The surface this antibody Fv covers on its target, a nitroreductase family deazaflavin-dependent oxidoreductase from Actinomycetota, is largely helical: a hydrophobic patch with charged and polar residues around it. All structures and binding effects described here come from a structure prediction model, and none from an experiment.

Target sequence: MNDQELDREEFCYVTTVGRRTGKPHTIEIWFAAHNNTLYILAGGGERADFVQNIVADPSAVVKIGEHAYRGVGRMVTEPDEAAIARVLIPTKYAHREDGLEEWAQTALPVAIDIKSQ

Starting Fv: VH: DVQLQESGPSLVKPSQTLSLTCSVTGDSITSGLWSWIRKFPGNRLEYMGYVITKTYANYNPSLKSRISITRDTSKNQYYLDLNSVTTEDTATYYCANLTKNYWGQGTLVTVSA VL: DIVLTQSPATLSVTPGNSVSLSCRASQSVRHLLHWYQQKSHESPRLLIKYASRRLSGIPSRFRGRGRGTRFRLSINSVETEDFGMYFCQQFDTSLTTFGGGTKLEIK

In silico complex, binder last:
């Protein structure tokens, strides 16, 4: 599926490996798609369980609509790449909330690189 | 108050590159979706594309081979370059940030031999 | 690519009468549709966000409705200042698109 088709879905469901339990840990979260990369802004920052799980084991599975994708999670450290997440996500979800631009500057950008279909 | 102001030539010859500047005052272009939109004679609007960063822009597919949108954050400006223009590119060109509801005044560019 | 079709292309109305402008999308855009007014020699003016949310300062005679593929902008008791172009815009995709416009003119 291309970026536009992926972005029509309101949520993705990210499954990471629990860093302490080894068991699957699944969250429902906002995302934006760009060139086989899914961007996420973690409001809980580095303390979020899925973030800590990705740091320990970057393997992830992401469900979007009826499709599941294997991916590799990473923290976004390059400023230009972080800016993609911090613009695209507030833009996609502006219909749900006001003030997302300010929130996006404090949330932690995370990327999941998925395999092309 | 935020102001977007288009500048550039009002007349361009066919086959040349149309180059416009949007100067932004009252807000920073380092964050946001900074766009170009044009209105043809006959009042049809076309969204041309946007820039987010030096390395990320997204373009209307009908223009993708001819268009470039770039920015210079040190000048707080962003730019349109449209290559190989024809008379069909005659339009009023607007810079805009639609998520913030910012619009420039528009500048008429005529493509004529 | 989502196509927005506005009808009618031109709508002639006597001031004081009410009108309804149509915007139809080629596929669902949910409620992610805006309405703009553009008068001669002016930039587009945003009237309605998200199909039905009127912006502050927009007269209450402007009302938007619709969801999915069918949207309408109503203007009750048209005033002379209301004549001009009206555009719908969708943003349910990464690149937004505009409808072809409806010209509202005096009858």
């Amino acid at each position: 599926m291309n970026d536009q088709e992926l972005d029509r879905e309101e949520f993705c469901y990210v499954t990471t490996v629990g860093r302490r339990t080894g068991k699957p840990h699944t969250i429902e979260i906002w995302f934006a798609a760009h060139n086989n990369t899914l961007y996420i802004l973690a409001g809980g920052g580095e303390r979020a369980d899925f973030v800590q799980n990705i740091v320990a084991d970057p393997s992830a599975v992401v469900k979007i609509g009826e499709h599941a994708y294997r991916g590799v999670g990473r923290m976004v450290t390059e400023p230009d790449e972080a800016a993609i997440a911090r613009v695209l996500i507030p833009t996609k979800y502006a219909h749900r909330e006001d003030g997302l631009e300010e929130w996006a500057q404090t949330a932690l950008p995370v990327a999941i690189d998925i395999k092309s279909q | 108050d935020v102001q977007l102001q288009e500048s550039g030539p009002s007349l361009v010859k066919p086959s040349q590159t149309l180059s416009l500047t949007c100067s932004v005052t009252g807000d920073s272009i380092t964050s946001g979706l900074w766009s170009w939109i044009r209105k043809f004679p006959g009042n049809r609007l076309e969204y041309m594309g946007y820039v987010i960063t030096k390395t990320y822009a997204n373009y209307n597919p009908s223009l993708k081979s001819r268009i470039s949108i770039t920015r210079d954050t040190s000048k707080n400006q962003y730019y349109l370059d449209l290559n190989s223009v024809t008379t069909e590119d005659t339009a009023t060109y607007y810079c805009a940030n639609l998520t913030k509801n910012y619009w420039g005044q528009g500048t008429l560019v005529t493509v004529s031999a | 690519d989502i196509v927005l079709t506005q009808s009618p292309a031109t709508l002639s109305v006597t001031p004081g009468n009410s009108v309804s402008l149509s915007c139809r999308a080629s596929q669902s855009v949910r409620h992610l549709l805006h309405w703009y007014q553009q008068k001669s020699h002016e930039s587009p003016r945003l009237l309605i966000k998200y199909a039905s949310r009127r912006l502050s300062g927009i007269p209450s005679r402007f009302r938007g409705r619709g969801r999915g593929t069918r949207f309408r902008l109503s203007i009750n008791s048209v005033e002379t200042e209301d004549f001009g172009m009206y555009f719908c815009q969708q943003f349910d995709t990464s690149l937004t698109t505009f409808g072809g416009g409806t010209k509202l003119e005096i009858k």

Numbering is sequential along each chain, with no antibody scheme applied. Initially, heavy Leu33, Ile52 and Tyr56 cover the patch formed by target Ile84, Val87 and Leu88. The light chain gathers around target His95 and makes salt bridges to target Arg8 and Glu10. Each round alters the best design so far, called the parent sequence.

## Round 1: heavy 53 and 56

With heavy Thr53Ser and Tyr56Val, the Fv is predicted to bind better, and both replacements enter the parent sequence. Serine rests against target Asp80 as threonine did, and valine keeps tyrosine's contacts with target His34 and Ile84. Since the partners are unchanged, the smaller side chains may simply let CDR-H2 sit more comfortably.

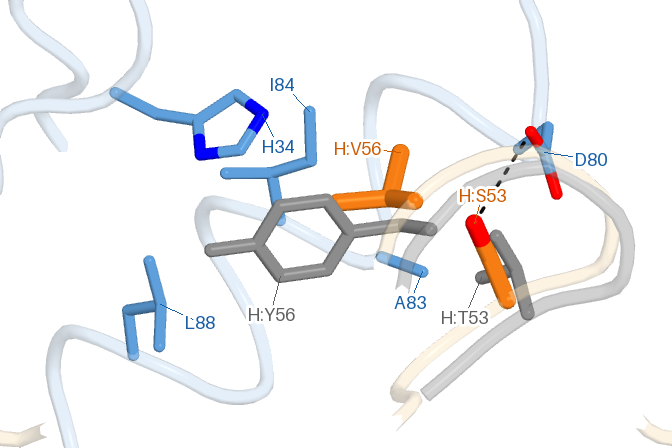
Heavy Thr53Ser and Tyr56Val, with old side chains gray and new ones orange, near target His34, Asp80 and Ile84 in blue. Here and below, any dashes link polar atoms that lie close in one sampled model; the text follows the consensus of the predictions, so the two can differ.

## Round 2: light 50 and 92

Light Tyr50Phe with Asp92Phe gives a poorer predicted binder. Light Phe50 retains the contact with target His95 and adds Ala94. Light Asp92, which has no stable partner since round 1, becomes a ring lying against target Arg8. The added contacts don't explain the decline, though losing two polar groups might.

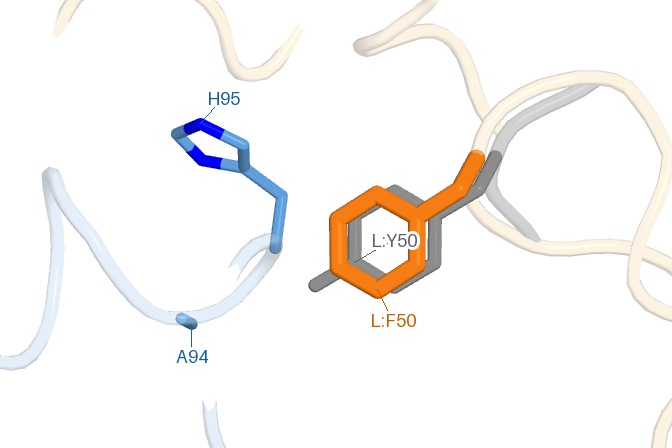
Light Tyr50Phe beside target Ala94 and His95.

## Round 3: heavy 32 and 53

Heavy Gly32Thr and Ser53Met make predicted affinity far lower. In the parent sequence, the glycine grazes target Val87 and the serine meets target Asp80. Both replacements add bulk and may crowd these spots, but the variant cannot be placed reliably, so its contacts are unknown.

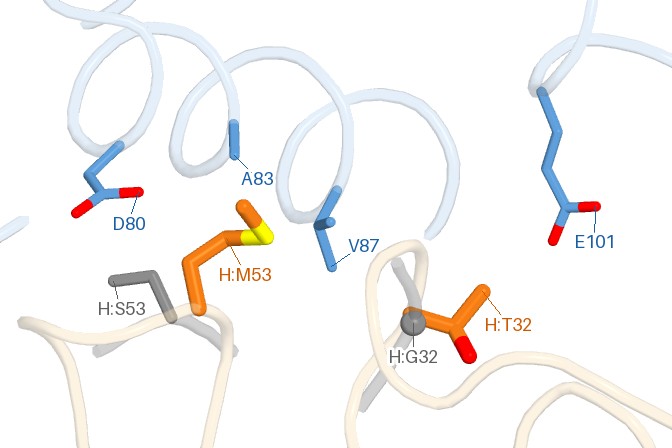
Heavy Gly32Thr and Ser53Met with target Asp80, Ala83 and Val87.

## Round 4: heavy 52, light 95

After heavy Ile52Phe and light Leu95Val, the modelled interface deteriorates sharply, leaving no dependable binding geometry. Heavy Ile52 nestles among target Ile84, Val87 and Leu88, whereas light Leu95 only brushes target Gln4. A rigid ring fitting badly on the hydrophobic patch is a plausible cause, although it isn't tested alone.

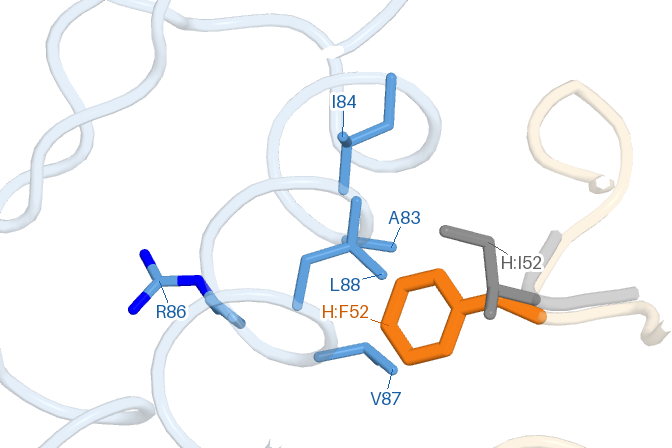
Heavy Ile52Phe overlaid on the earlier complex, near target Ile84, Val87 and Leu88.

## Round 5: heavy 53, light 95

Combining heavy Ser53Ile with light Leu95Phe is predicted to be severely damaging. A branched hydrocarbon replaces the small hydroxyl side chain beside target Asp80, probably a poor neighbour for a carboxylate, while a ring arrives near target Gln4. The resulting complex is too uncertain to show which matters.

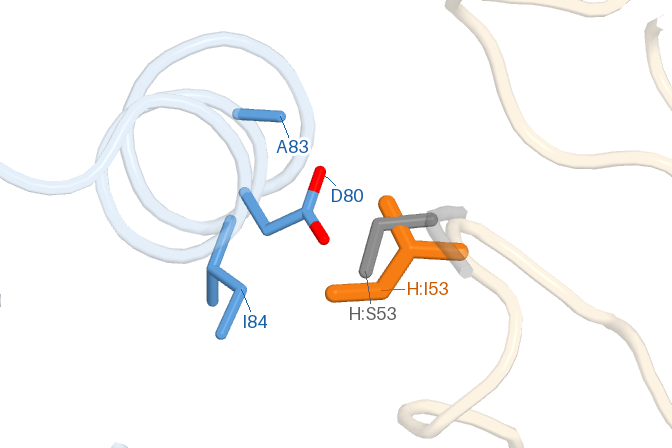
Heavy Ser53Ile near target Asp80, Ala83 and Ile84.

## Round 6: heavy 54, light 93

Heavy Lys54Tyr plus light Thr93Asp is predicted to bind far worse, with no settled orientation. The old contacts explain little: the lysine just reaches target Asp80, and the threonine has no consistent partner. Both replacements make the Fv more negative, which may be unwelcome on a surface carrying several aspartates.

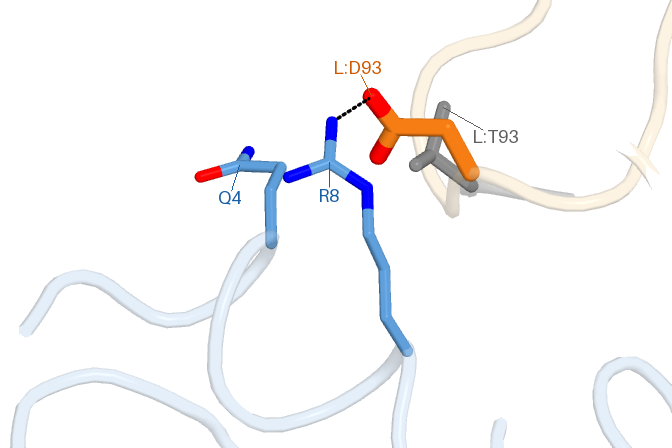
Light Thr93Asp with target Gln4 and Arg8.

## Round 7: heavy 53 and 54

With heavy Ser53Arg and Lys54Arg, predicted affinity is lower, and the Fv docks differently. Heavy Arg53 trades target Asp80 for salt bridges to Asp3 and Asp7, a hydrogen bond to the Ala33 backbone and contact with Leu88. Heavy Arg54 finds no lasting partner. Attractive new bonds apparently fail to repay the loss of the original arrangement.

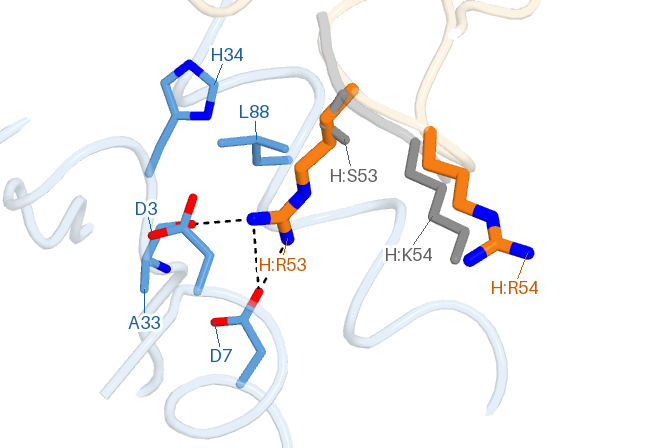
Heavy Ser53Arg and Lys54Arg, with the earlier Fv superimposed, near target Asp3, Asp7, Ala33 and Leu88.

## Round 8: heavy 33 and 53

Heavy Leu33Gln and Ser53Thr yield a much poorer predicted binder whose position is unresolved. The leucine lies across target Val87 and Thr91, where a polar amide would probably be costly to bury. Threonine at heavy 53 already sat against target Asp80 in the starting design, so suspicion leans toward the glutamine.

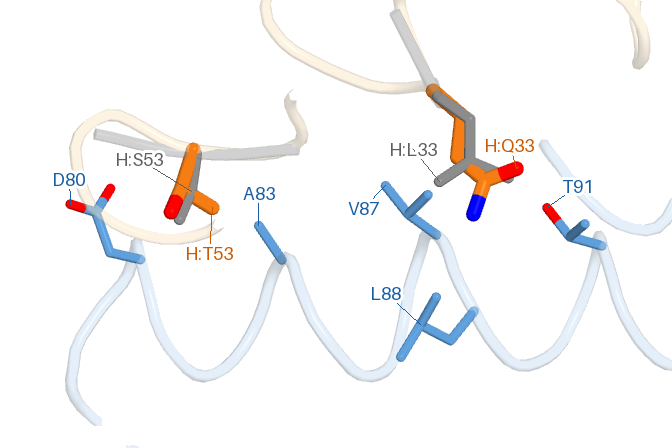
Heavy Leu33Gln and Ser53Thr with target Asp80, Val87 and Thr91.

## Round 9: heavy 32 and 52

Heavy Gly32Pro together with Ile52Leu is predicted to be highly damaging, and no trustworthy complex emerges. Proline could restrict the loop near target Val87, while leucine's different branching could spoil the fit against target Ile84, Val87 and Leu88. The parent sequence is still that of round 1.

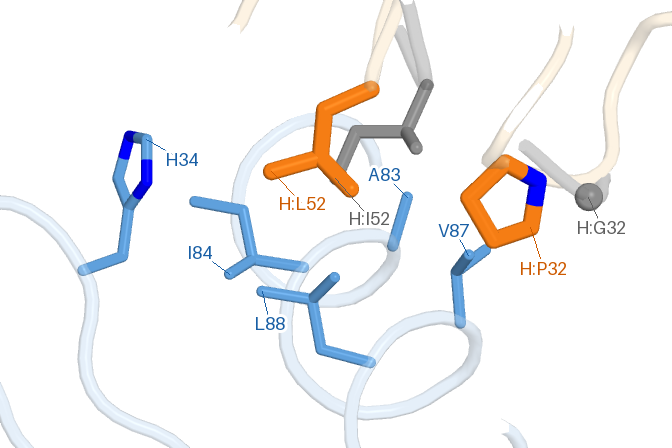
Heavy Gly32Pro and Ile52Leu overlaid on the earlier complex, near target Ile84, Val87 and Leu88.

## Round 10: light 29 and 93

With light Val29Ile and Thr93Ile, the modelled interface improves, and both are carried forward. Where threonine had no regular contact, light Ile93 reaches target Asp7, Ala32, Leu88, Thr91 and Lys92, apparently extending the nonpolar cover of the patch. Light 29 has no stable target contact before or after, but an indirect contribution remains possible.

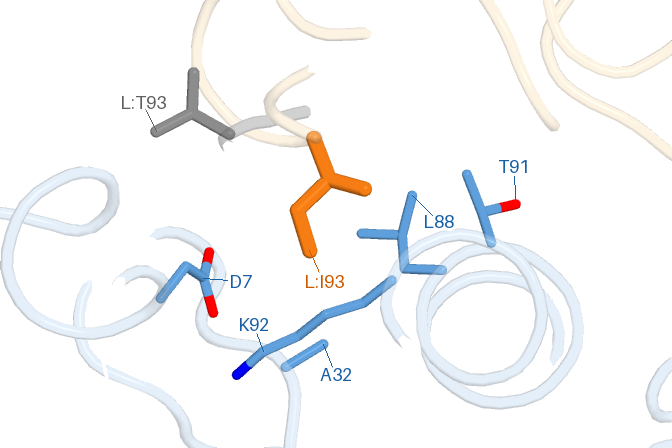
Light Thr93Ile, with the earlier Fv superimposed, among target Asp7, Ala32, Leu88, Thr91 and Lys92.

## Round 11: heavy 52, light 32

Predicted affinity is far lower for heavy Ile52Phe paired with light Leu32His.

Hmm

I notice ordering: edits first.

Correction is needed.

Heavy Ile52Phe paired with light Leu32His makes predicted affinity far lower. The isoleucine contacts target Ile84 and Val87, and the leucine leans on target His95; their successors cannot be located with confidence. Phenylalanine again looks suspect, though a more polar side chain at light 32 could also hurt.

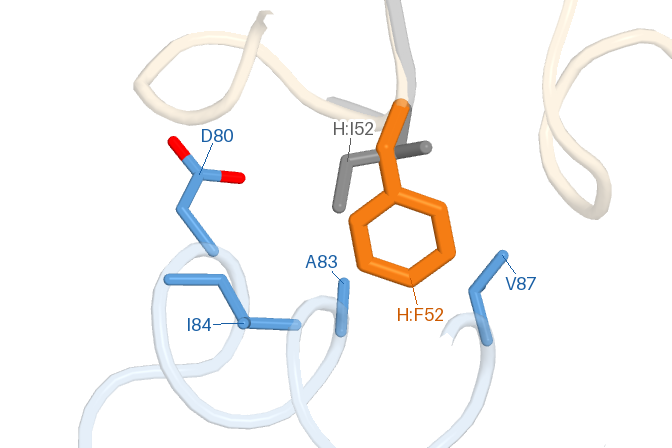
Heavy Ile52Phe overlaid on the earlier complex, beside target Ile84 and Val87.

## Round 12: heavy 50, light 92

On introducing heavy Tyr50Lys and light Asp92Leu, the modelled interface deteriorates drastically and loses its definition. The tyrosine covers target Leu88, an unlikely home for a charge. The aspartate now hydrogen bonds to target Gln4 while lying near the like-charged Asp7, so leucine would remove both a bond and a possible repulsion.

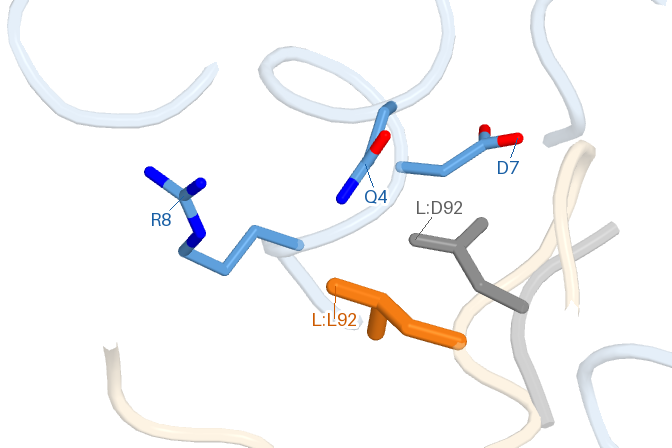
Light Asp92Leu near target Gln4, Asp7 and Arg8.

## Round 13: light 92 and 95

Light Asp92Ser and Leu95Met produce a better predicted binder, which becomes the parent sequence. Serine gives up the hydrogen bond to target Gln4 but removes the negative charge near target Asp7, plausibly a good trade. Methionine, like leucine, only skims target Gln4. Elsewhere, light Arg53 gains a hydrogen bond to the target His95 backbone. Neither replacement can be credited alone.

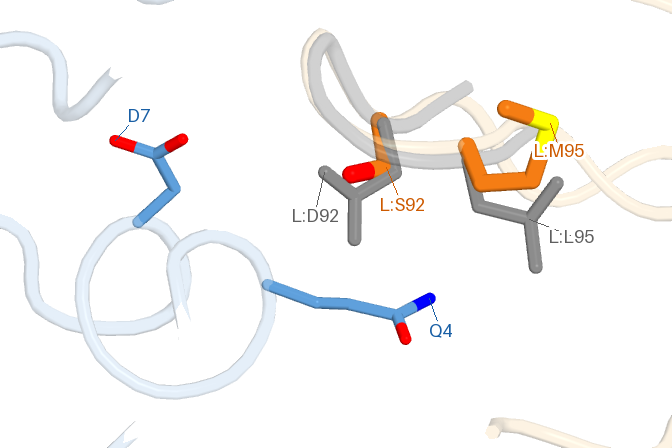
Light Asp92Ser and Leu95Met beside target Gln4 and Asp7.

## Round 14: heavy 55, light 94

The variant with heavy Thr55Ile and light Ser94Arg is predicted to bind worse. Isoleucine still touches target Asp80 but loses threonine's hydrogen bond to it. Arginine gains a salt bridge to target Asp3, yet forfeits serine's hydrogen bonds to target Asp7 and the backbone of Asp3 and Gln4. Heavy Tyr50 also leaves target Leu88. The small hydroxyls seem worth more than the new charge pair.

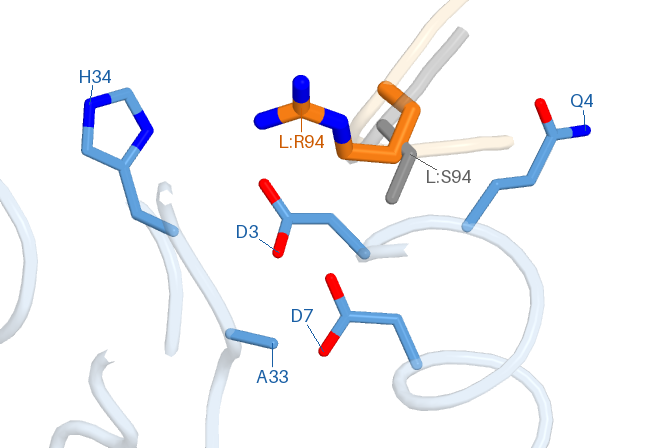
Light Ser94Arg with target Asp3, Gln4 and Asp7.

## Round 15: heavy 32 and 50

Heavy Gly32Ser with Tyr50Ile is predicted to be very damaging, giving no credible placement. Isoleucine may be too short to reach target Leu88 as tyrosine does. Serine may also crowd target Val87 or disturb a backbone shape that depends on glycine.

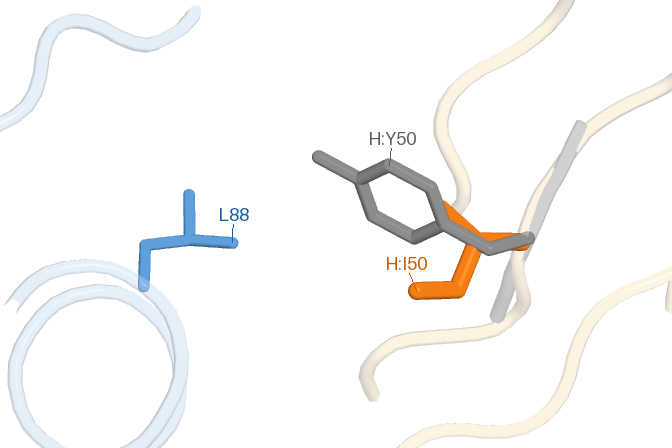
Heavy Tyr50Ile overlaid on the earlier complex, beside target Leu88.

## Round 16: light 50 and 93

Light Tyr50Lys and Ile93Leu make a far poorer predicted binder, with no contacts certain enough to interpret. The tyrosine lies against target His95 and hydrogen bonds to its backbone, a double role that flexible lysine is unlikely to fill. Leucine may also fit less snugly than isoleucine beside target Ala32, Leu88 and Thr91.

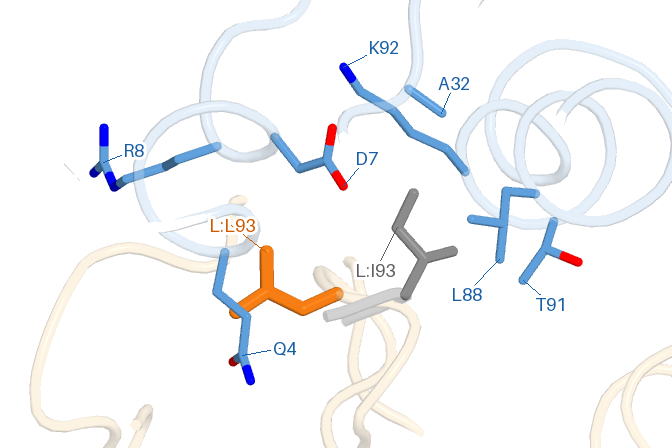
Light Ile93Leu among target Asp7, Ala32, Leu88, Thr91 and Lys92.

## Round 17: heavy 50, light 93

Given heavy Tyr50Phe and light Ile93Leu, the Fv is predicted to bind far worse, and its docking becomes uncertain. Both parent residues touch target Leu88, and the replacements merely remove a hydroxyl and move a branch. Light Ile93Leu recurs from round 16, suggesting that exact shape matters there, although it is never tried alone.

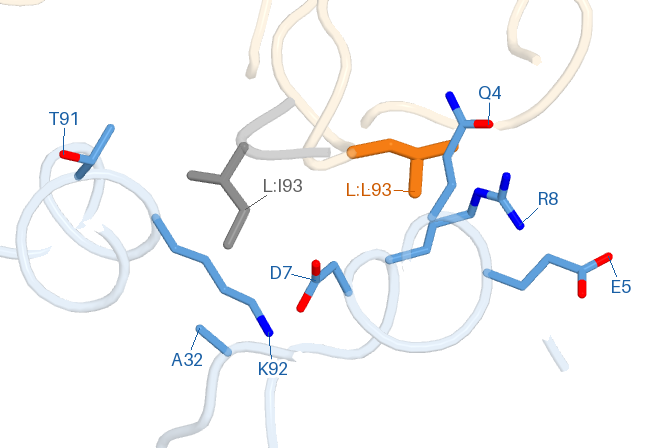
Light Ile93Leu overlaid on the earlier complex, near target Asp7, Ala32, Thr91 and Lys92.

## What the predictions favor

The best design comes from round 13 and is predicted to bind far better than the start. It carries heavy Thr53Ser and Tyr56Val, with light Val29Ile, Asp92Ser, Thr93Ile and Leu95Met.

Final Fv: VH: DVQLQESGPSLVKPSQTLSLTCSVTGDSITSGLWSWIRKFPGNRLEYMGYVISKTVANYNPSLKSRISITRDTSKNQYYLDLNSVTTEDTATYYCANLTKNYWGQGTLVTVSA VL: DIVLTQSPATLSVTPGNSVSLSCRASQSIRHLLHWYQQKSHESPRLLIKYASRRLSGIPSRFRGRGRGTRFRLSINSVETEDFGMYFCQQFSISMTTFGGGTKLEIK

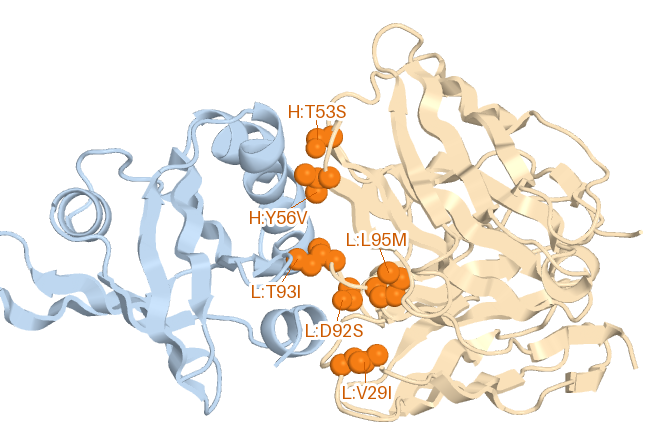
The final complex, with the target pale blue, the Fv pale orange and side chains differing from the start as orange spheres.

Because replacements came in pairs, preferences at single positions are inferences. Over target Ile84, Val87, Leu88 and Thr91, the predictions favor a closely fitted hydrophobic set: heavy Leu33, Tyr50, Ile52 and Val56, with light Phe91 and Ile93. At the acidic edges they favor small hydroxyl side chains, namely heavy Ser53 and Thr55 by target Asp80, and light Ser92 and Ser94 by the target's N-terminal helix. Light His31, Leu32, Tyr50 and Arg53 surround target His95, while light Gln27 and Arg30 supply polar partners for target Arg8 and Glu10.

The predictions argue against enlarging heavy Gly32 or Ser53, adding negative charge near the target's aspartates, and trading hydrogen-bonding hydroxyls for bulk. In the hydrophobic centre, they disfavor polar or charged replacements, and even exchanging isoleucine for leucine looks risky.